The starting design is an 87-residue minibinder made of two long helices, which lie against a helical stretch of its target, a MerR-type helix-turn-helix domain protein from Vibrionales.

Target sequence: MDKYKISDLAKEFDITTRSIRFYEDVGLIEPERKGNIRVYQRRDKIRLKLILRGKRLGFSLAEIRELFELYDTKQSDGQLLKMLTIIDEKQAHLQQQLDDISVVMNELETAKERCKQALSNNKTNSQ

Starting design: ARRSSLLIRIFRALFNRLKPFFKRIVSVGRRLAAALDDADDDDDSEIKKKLKRLLRRVKRIAKFVRELAEFIEDLIEYIEEEDEEDS

The predicted pose of the binder on its target:
């Protein structure tokens, strides 16, 4: 049975225990309480992974909260389909960024080739 | 449960579409590295600076694609975990 202390999760994800407590305070993570000790389960770890990666990818905490709050399969599917659309848009944006890099790279190669031809012509003429 | 299986298949298909894109990222990176070698000892310092800048951008794109692939895997894991609790 997967049980974690707050310090175990903080160390694994290289975040502060304060950050994990914040996600609890806003209702994104709901650890079990055994006396004064917070016990985090596999479900809590999966949610924390989604929060941290989602933020790095530009998902809002509100979008992530909607996913968790729509526990009913019917409503969870709706938020998951929204996330599909967002992921597809992010992939298209990255595609465009790589296309832009390829264009600049080709321009630099063309400029370099023109410089080589100019230098070759100068060597021929200076003789 | 059957609907969740369809969603998992859709997310796996999206994950698999990242593979050819990642191959393209590697190809552009190799081309940039080769161009940097070619510019090393000449008076191409402006081109060399720009190529280094482009290579950093490609590395950032590679990192983001890796994060996106891992996020898709986390979403699949979440779907599977939620289905187990509903059963």
């Amino acid at each position: 049975m997967d049980k974690y202390k707050i310090s175990d999760l903080a160390k694994e994800f290289d975040i502060t225990t304060r950050s994990i407590r914040f996600y609890e305070d806003v209702g994104l993570i709901e650890p079990e309480r055994k006396g004064n000790i917070r016990v985090y389960q596999r479900r809590d770890k999966i949610r924390l992974k989604l929060i941290l990666r989602g933020k790095r990818l530009g998902f809002s905490l509100a979008e992530i909260r909607e996913l968790f709050e729509l526990y009913d399969t019917k409503q969870s599917d709706g938020q998951l389909l929204k996330m599909l659309t967002i992921i597809d848009e992010k992939q298209a944006h990255l595609q465009q960024q790589l296309d832009d890099i390829s264009v600049v790279m080709n321009e630099l190669e063309t400029a370099k080739e023109r410089c080589k031809q100019a230098l070759s012509n100068n060597k021929t003429n200076s003789q | 449960a059957r609907r969740s299986s369809l969603l998992i298949r859709i997310f796996r298909a999206l994950f698999n579409r990242l593979k050819p894109f990642f191959k393209r990222i590697v190809s552009v990176g190799r081309r940039l590295a080769a161009a940097l070698d070619d510019a090393d000892d000449d008076d191409d310092s402006e081109i060399k600076k720009k190529l280094k800048r482009l290579l950093r951008r490609v590395k950032r794109i590679a990192k983001f694609v890796r994060e996106l692939a891992e996020f898709i895997e986390d979403l699949i894991e979440y779907i599977e975990e939620e289905d187990e609790e509903d059963s």

The binder's first helix follows the target from D77 to K112. Its second runs back along that stretch and reaches the target's R42 to Y71 region. All structures and outcomes here are computed predictions, untested by experiment. Each design makes substitutions in the binder and is compared with the incumbent, the best design so far.

## Design 1: position 32

What L32→Y produces is far weaker predicted binding. L32, on the first helix, rests against target M105, and with tyrosine there is no reliable pose. A bulky ring with a polar tip may not fit where leucine does.

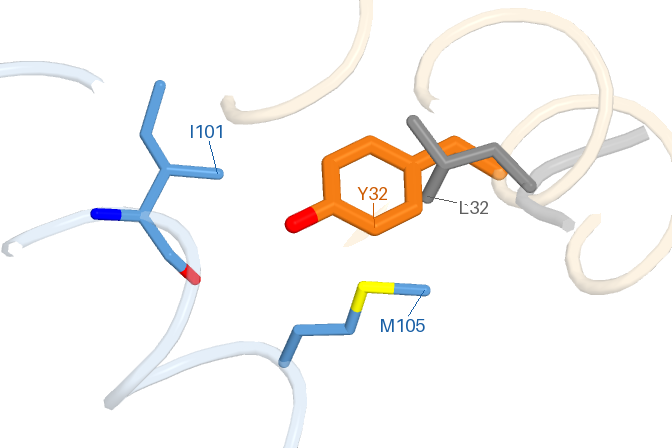
L32→Y beside target I101 and M105, with the old side chain gray, the new one orange and target residues blue. Each close-up shows one of several predicted models, with close polar atoms joined by dashes; the text goes by what most predictions agree on, which may be fewer bonds.

## Design 2: position 24

R24→E is predicted to be stronger than the incumbent, and replaces it. Both side chains touch target L98, but glutamate trades a salt bridge with target D99 for a like-charge approach, so the local chemistry does not explain the gain. New packing nearby may: binder F21, I25 and I61 meet target Q91, L98 and L94, respectively.

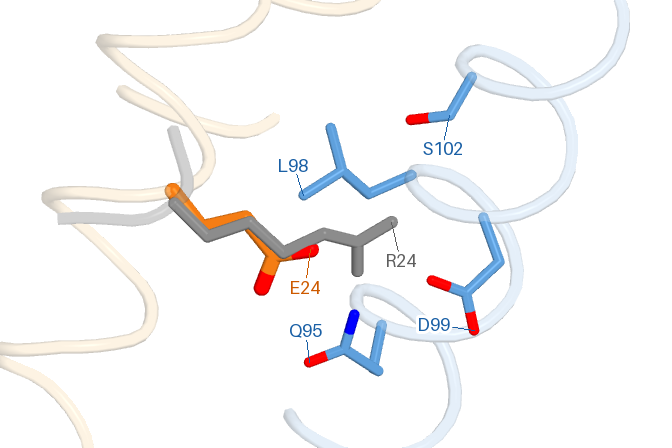
R24→E with target Q95, L98, D99 and S102.

## Design 3: position 61

I61→Q comes out far worse in the prediction. On the second helix, isoleucine packs against target L94 and Q97, whereas glutamine only hydrogen-bonds to Q97. That bond apparently cannot repay the lost nonpolar contact.

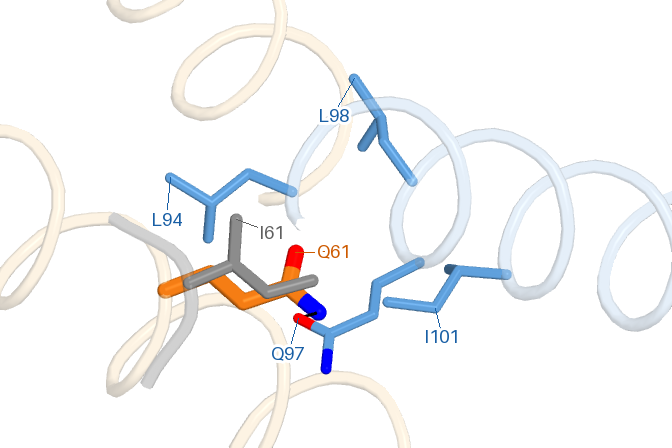
I61→Q with target L94, Q97, L98 and I101.

## Design 4: position 71

With F71→M on the binder, predicted binding falls sharply. F71 sits in a pocket formed by target L50, R53, G54, L57, F59, M83 and I87. Methionine yields no dependable pose, suggesting that a flexible hydrophobic chain cannot stand in for the broad, rigid ring.

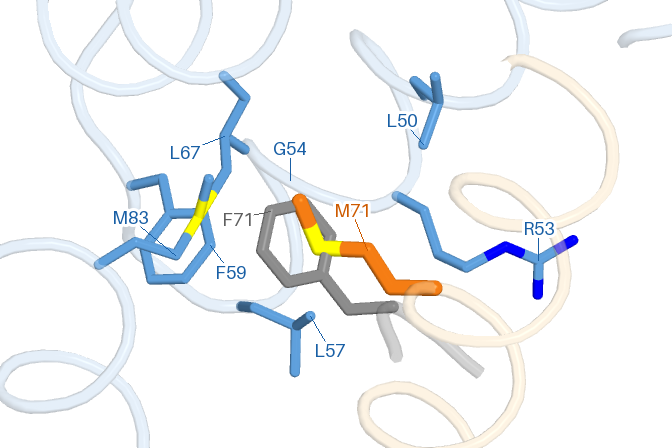
F71→M with target L50, R53, G54, L57, F59, L67 and M83.

## Design 5: position 71

Per the model, F71→Q probably lowers affinity greatly. Again the binder cannot be placed with confidence. Glutamine removes the ring and offers a polar amide to a largely oily pocket.

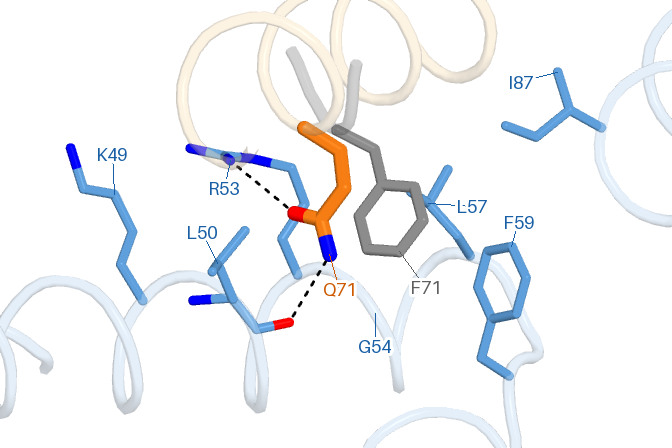
F71→Q with target K49, L50, R53, G54, L57, F59 and I87.

## Design 6: positions 24 and 54

E24→D + L54→R produces far weaker predicted binding, with no trustworthy pose. Aspartate shortens the side chain that touches target L98, while arginine brings charge where leucine packs on target I101 and V104. Burying that charge is a plausible cost, but the two effects cannot be separated.

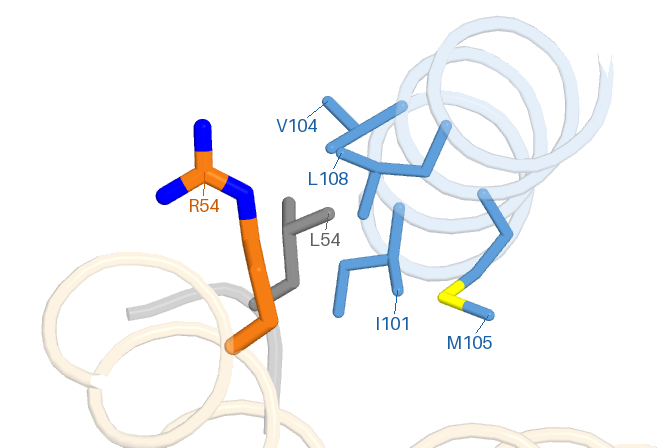
L54→R with target I101, V104, M105 and L108.

## Design 7: position 3

Against the incumbent, R3→L is predicted to be weaker. Both residues touch target D77 from the start of the first helix. Arginine's positive charge probably suits this acidic neighbor better than leucine does.

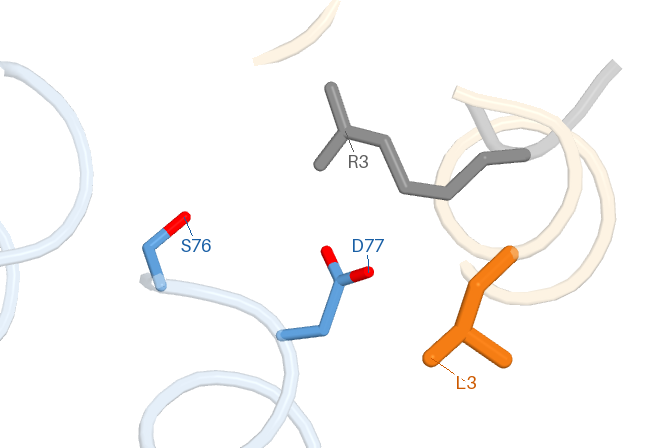
R3→L with target S76 and D77.

## Design 8: positions 78 and 86

Y78→R + D86→S is computed to be far worse. Tyrosine lies against target I46, L50, L67, F68 and Y71. Arginine reaches target D72 for a salt bridge, but leaves L50, L67 and F68 and approaches the target's positive R43 and R47. Serine, meanwhile, gives up D86's salt bridge to target K74. Either substitution could contribute.

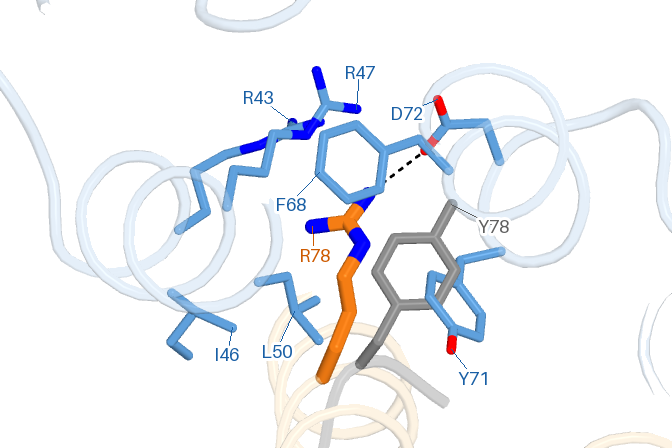
Y78→R with target R43, I46, R47, L50, F68, Y71 and D72.

## Design 9: position 24

E24→F sends predicted binding steeply down. Phenylalanine keeps contact with target L98, adds S102 and removes the like-charge pairing with D99, all seemingly helpful. However, binder F21 loses target Q91 and binder V28 loses target L98, so the ring may disturb how the helix sits.

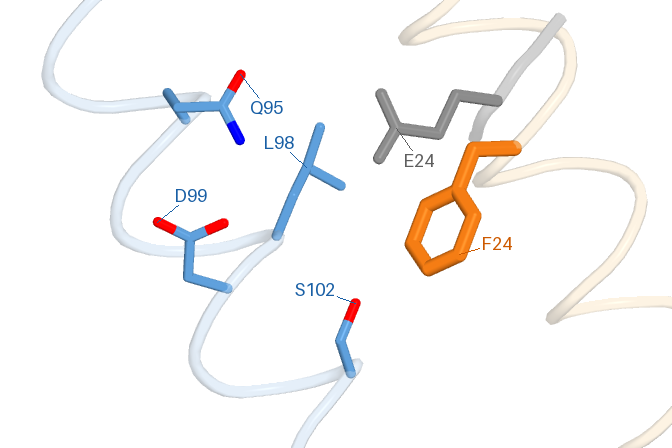
E24→F with target Q95, L98, D99 and S102.

## Design 10: position 79

The model suggests that I79→L greatly lowers affinity. Isoleucine packs on target L80. Leucine meets target Y71 instead, while binder Y78 loses its own contact with that tyrosine. The two isomers differ only in branching, so shape seems to matter here.

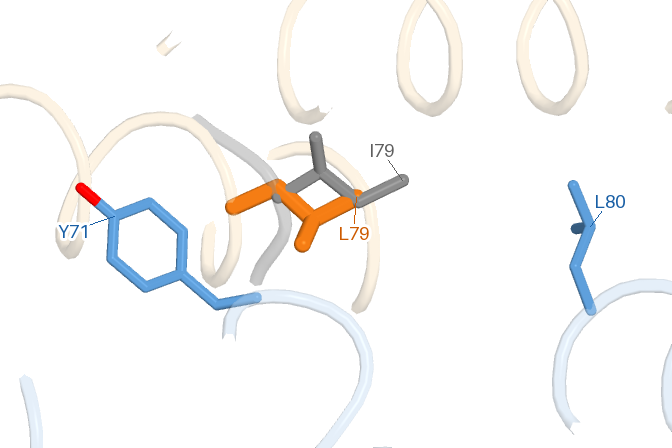
I79→L with target Y71 and L80.

## Design 11: positions 67 and 77

The predicted result of E67→S + E77→K is far weaker binding, and no reliable pose emerges. In the incumbent, E67 forms salt bridges with target R53 and R56, and E77 with target R42 and K49. Removing one negative charge and reversing another probably mismatches this basic surface, though neither is tested alone.

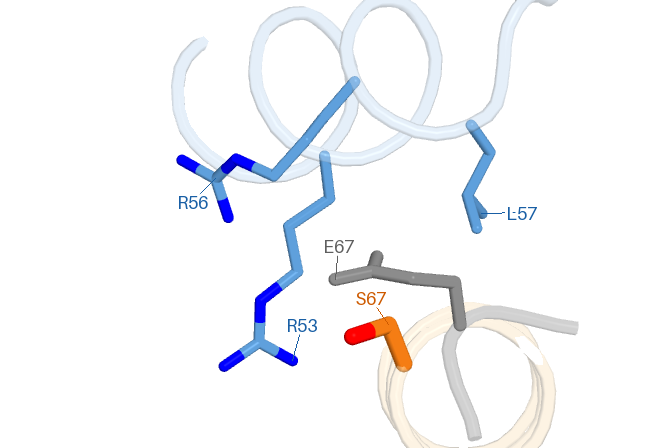
E67→S with target R53, R56 and L57.

## Design 12: positions 31 and 35

R31→K + A35→L is predicted to be stronger, and the pair is carried forward. Lysine keeps arginine's packing on target M105 but drops its hydrogen bond to N106 and salt bridge to E109. Alanine only grazes target K112, whereas leucine settles against M105 and E109. The added packing may outweigh the lost polar bonds, but the credit belongs to the pair.

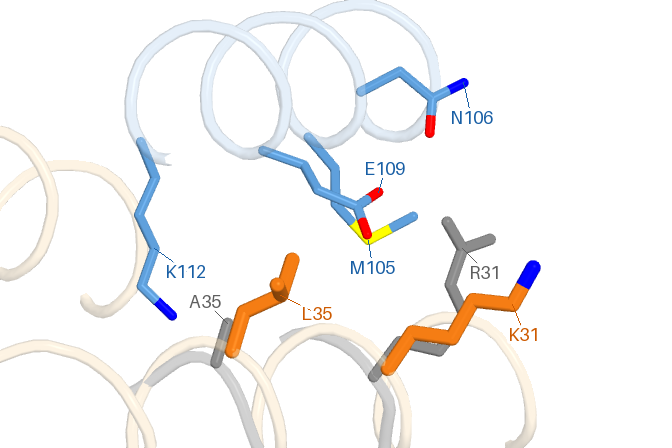
R31→K + A35→L with target M105, N106, E109 and K112.

## Design 13: positions 71 and 77

F71→S + E77→L fares far worse in the prediction, leaving the pose uncertain. Serine is too small to fill the phenylalanine's pocket, and leucine cannot form salt bridges with target R42 and K49. The result agrees with the earlier replacements of F71, but does not isolate either substitution.

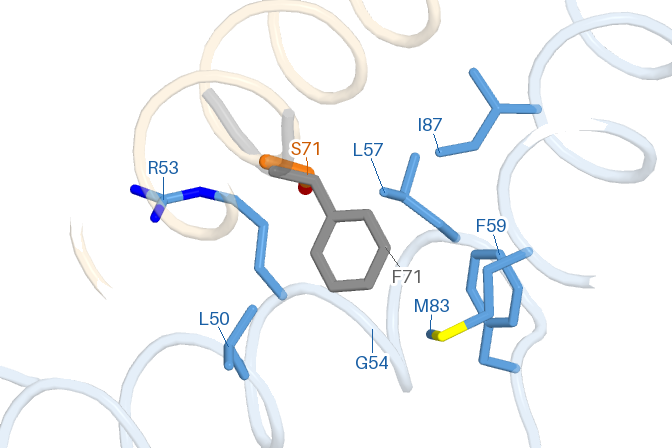
F71→S, laid onto the earlier design's pose, with target L50, R53, G54, L57, F59, M83 and I87.

## Design 14: position 78

With Y78→H, modelled binding is down from the incumbent's. Histidine retains target L50, F68 and Y71, touches R47 and hydrogen-bonds to the F68 backbone, but loses I46 and L67. The smaller, more polar ring probably covers this patch less well.

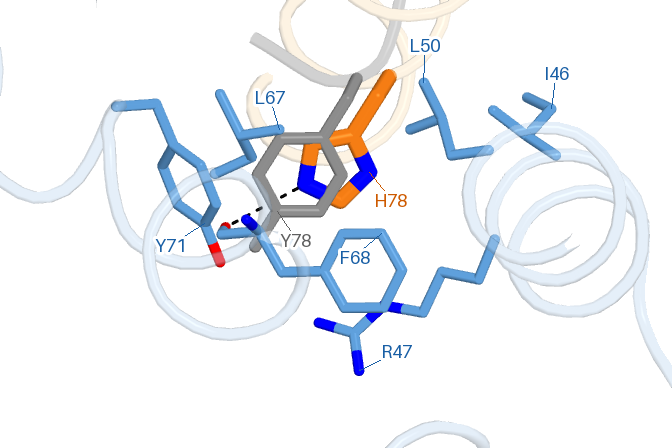
Y78→H with target I46, R47, L50, L67, F68 and Y71.

## Design 15: position 14

According to the model, L14→R probably boosts affinity, and this design becomes the incumbent. Leucine packs on target I87. Arginine instead lies along target L84 and D88, taking over the salt bridge to D88 from binder R17. Its long stem and charged tip appear to suit this border between nonpolar and acidic surface, though new contacts elsewhere, including binder Y78 with target D72, may also help.

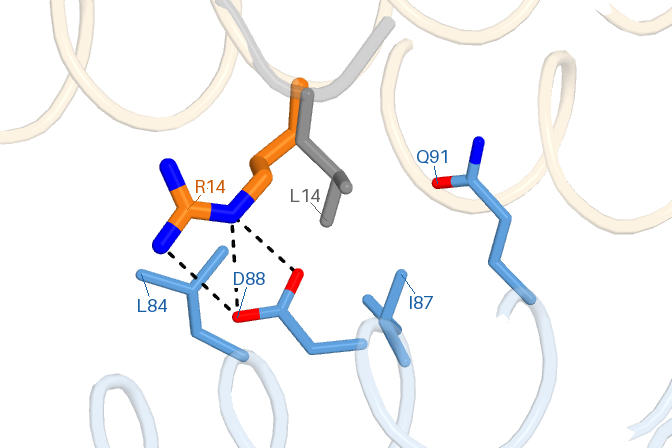
L14→R with target L84, I87, D88 and Q91.

## Design 16: positions 74 and 78

D74→L + Y78→W produces weaker predicted binding. Leucine still touches target K49 and L50 but forfeits aspartate's salt bridges to K49 and R53. Tryptophan keeps tyrosine's packing and adds target L80, but loses the hydrogen bond to D72. The lost polar contacts may outweigh the extra packing, with each substitution's share unknown.

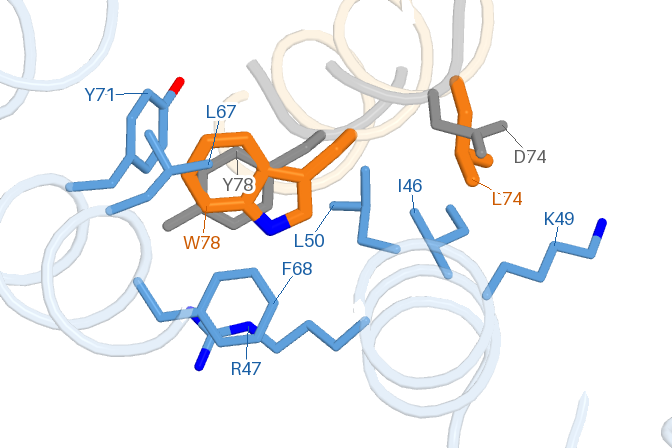
D74→L + Y78→W with target I46, R47, K49, L50, L67, F68 and Y71.

## What the target wants

The best design is design 15, which carries L14→R + R24→E + R31→K + A35→L. It is predicted to bind far better than the start, with a confidently modelled interface.

Final design: ARRSSLLIRIFRARFNRLKPFFKEIVSVGRKLAALLDDADDDDDSEIKKKLKRLLRRVKRIAKFVRELAEFIEDLIEYIEEEDEEDS

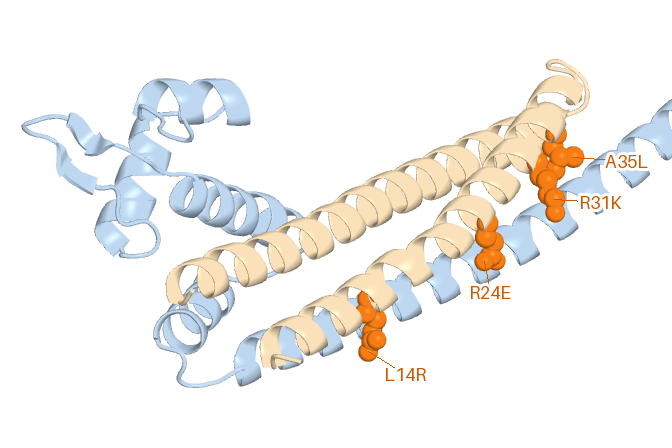
The final complex, with the target pale blue, the binder pale orange and side chains that differ from the start as orange spheres.

The predictions favor a closely fitted hydrophobic core. On the binder, keep phenylalanine at 71 for the pocket around target L50, L57 and F59, tyrosine at 78, isoleucine at 61 and 79, and leucine at 32. Leucine at 54 and the K31 and L35 pairing also appear to suit the target's I101 to E109 stretch, on the evidence of combined substitutions.

Around that core, the predictions mostly favor complementary charge: binder arginines at 3 and 14 facing target D77 and D88, and, judging from paired substitutions, acidic residues at 67, 74 and 77 facing target R42, K49, R53 and R56. Binder position 24 is the exception, where glutamate does best despite neighboring target D99.

Avoid polar or charged replacements in the core, stripping acids from opposite the target's basic patch, and bulky rings at binder positions 24 and 32. Even a swap as mild as isoleucine to leucine can carry a large predicted cost.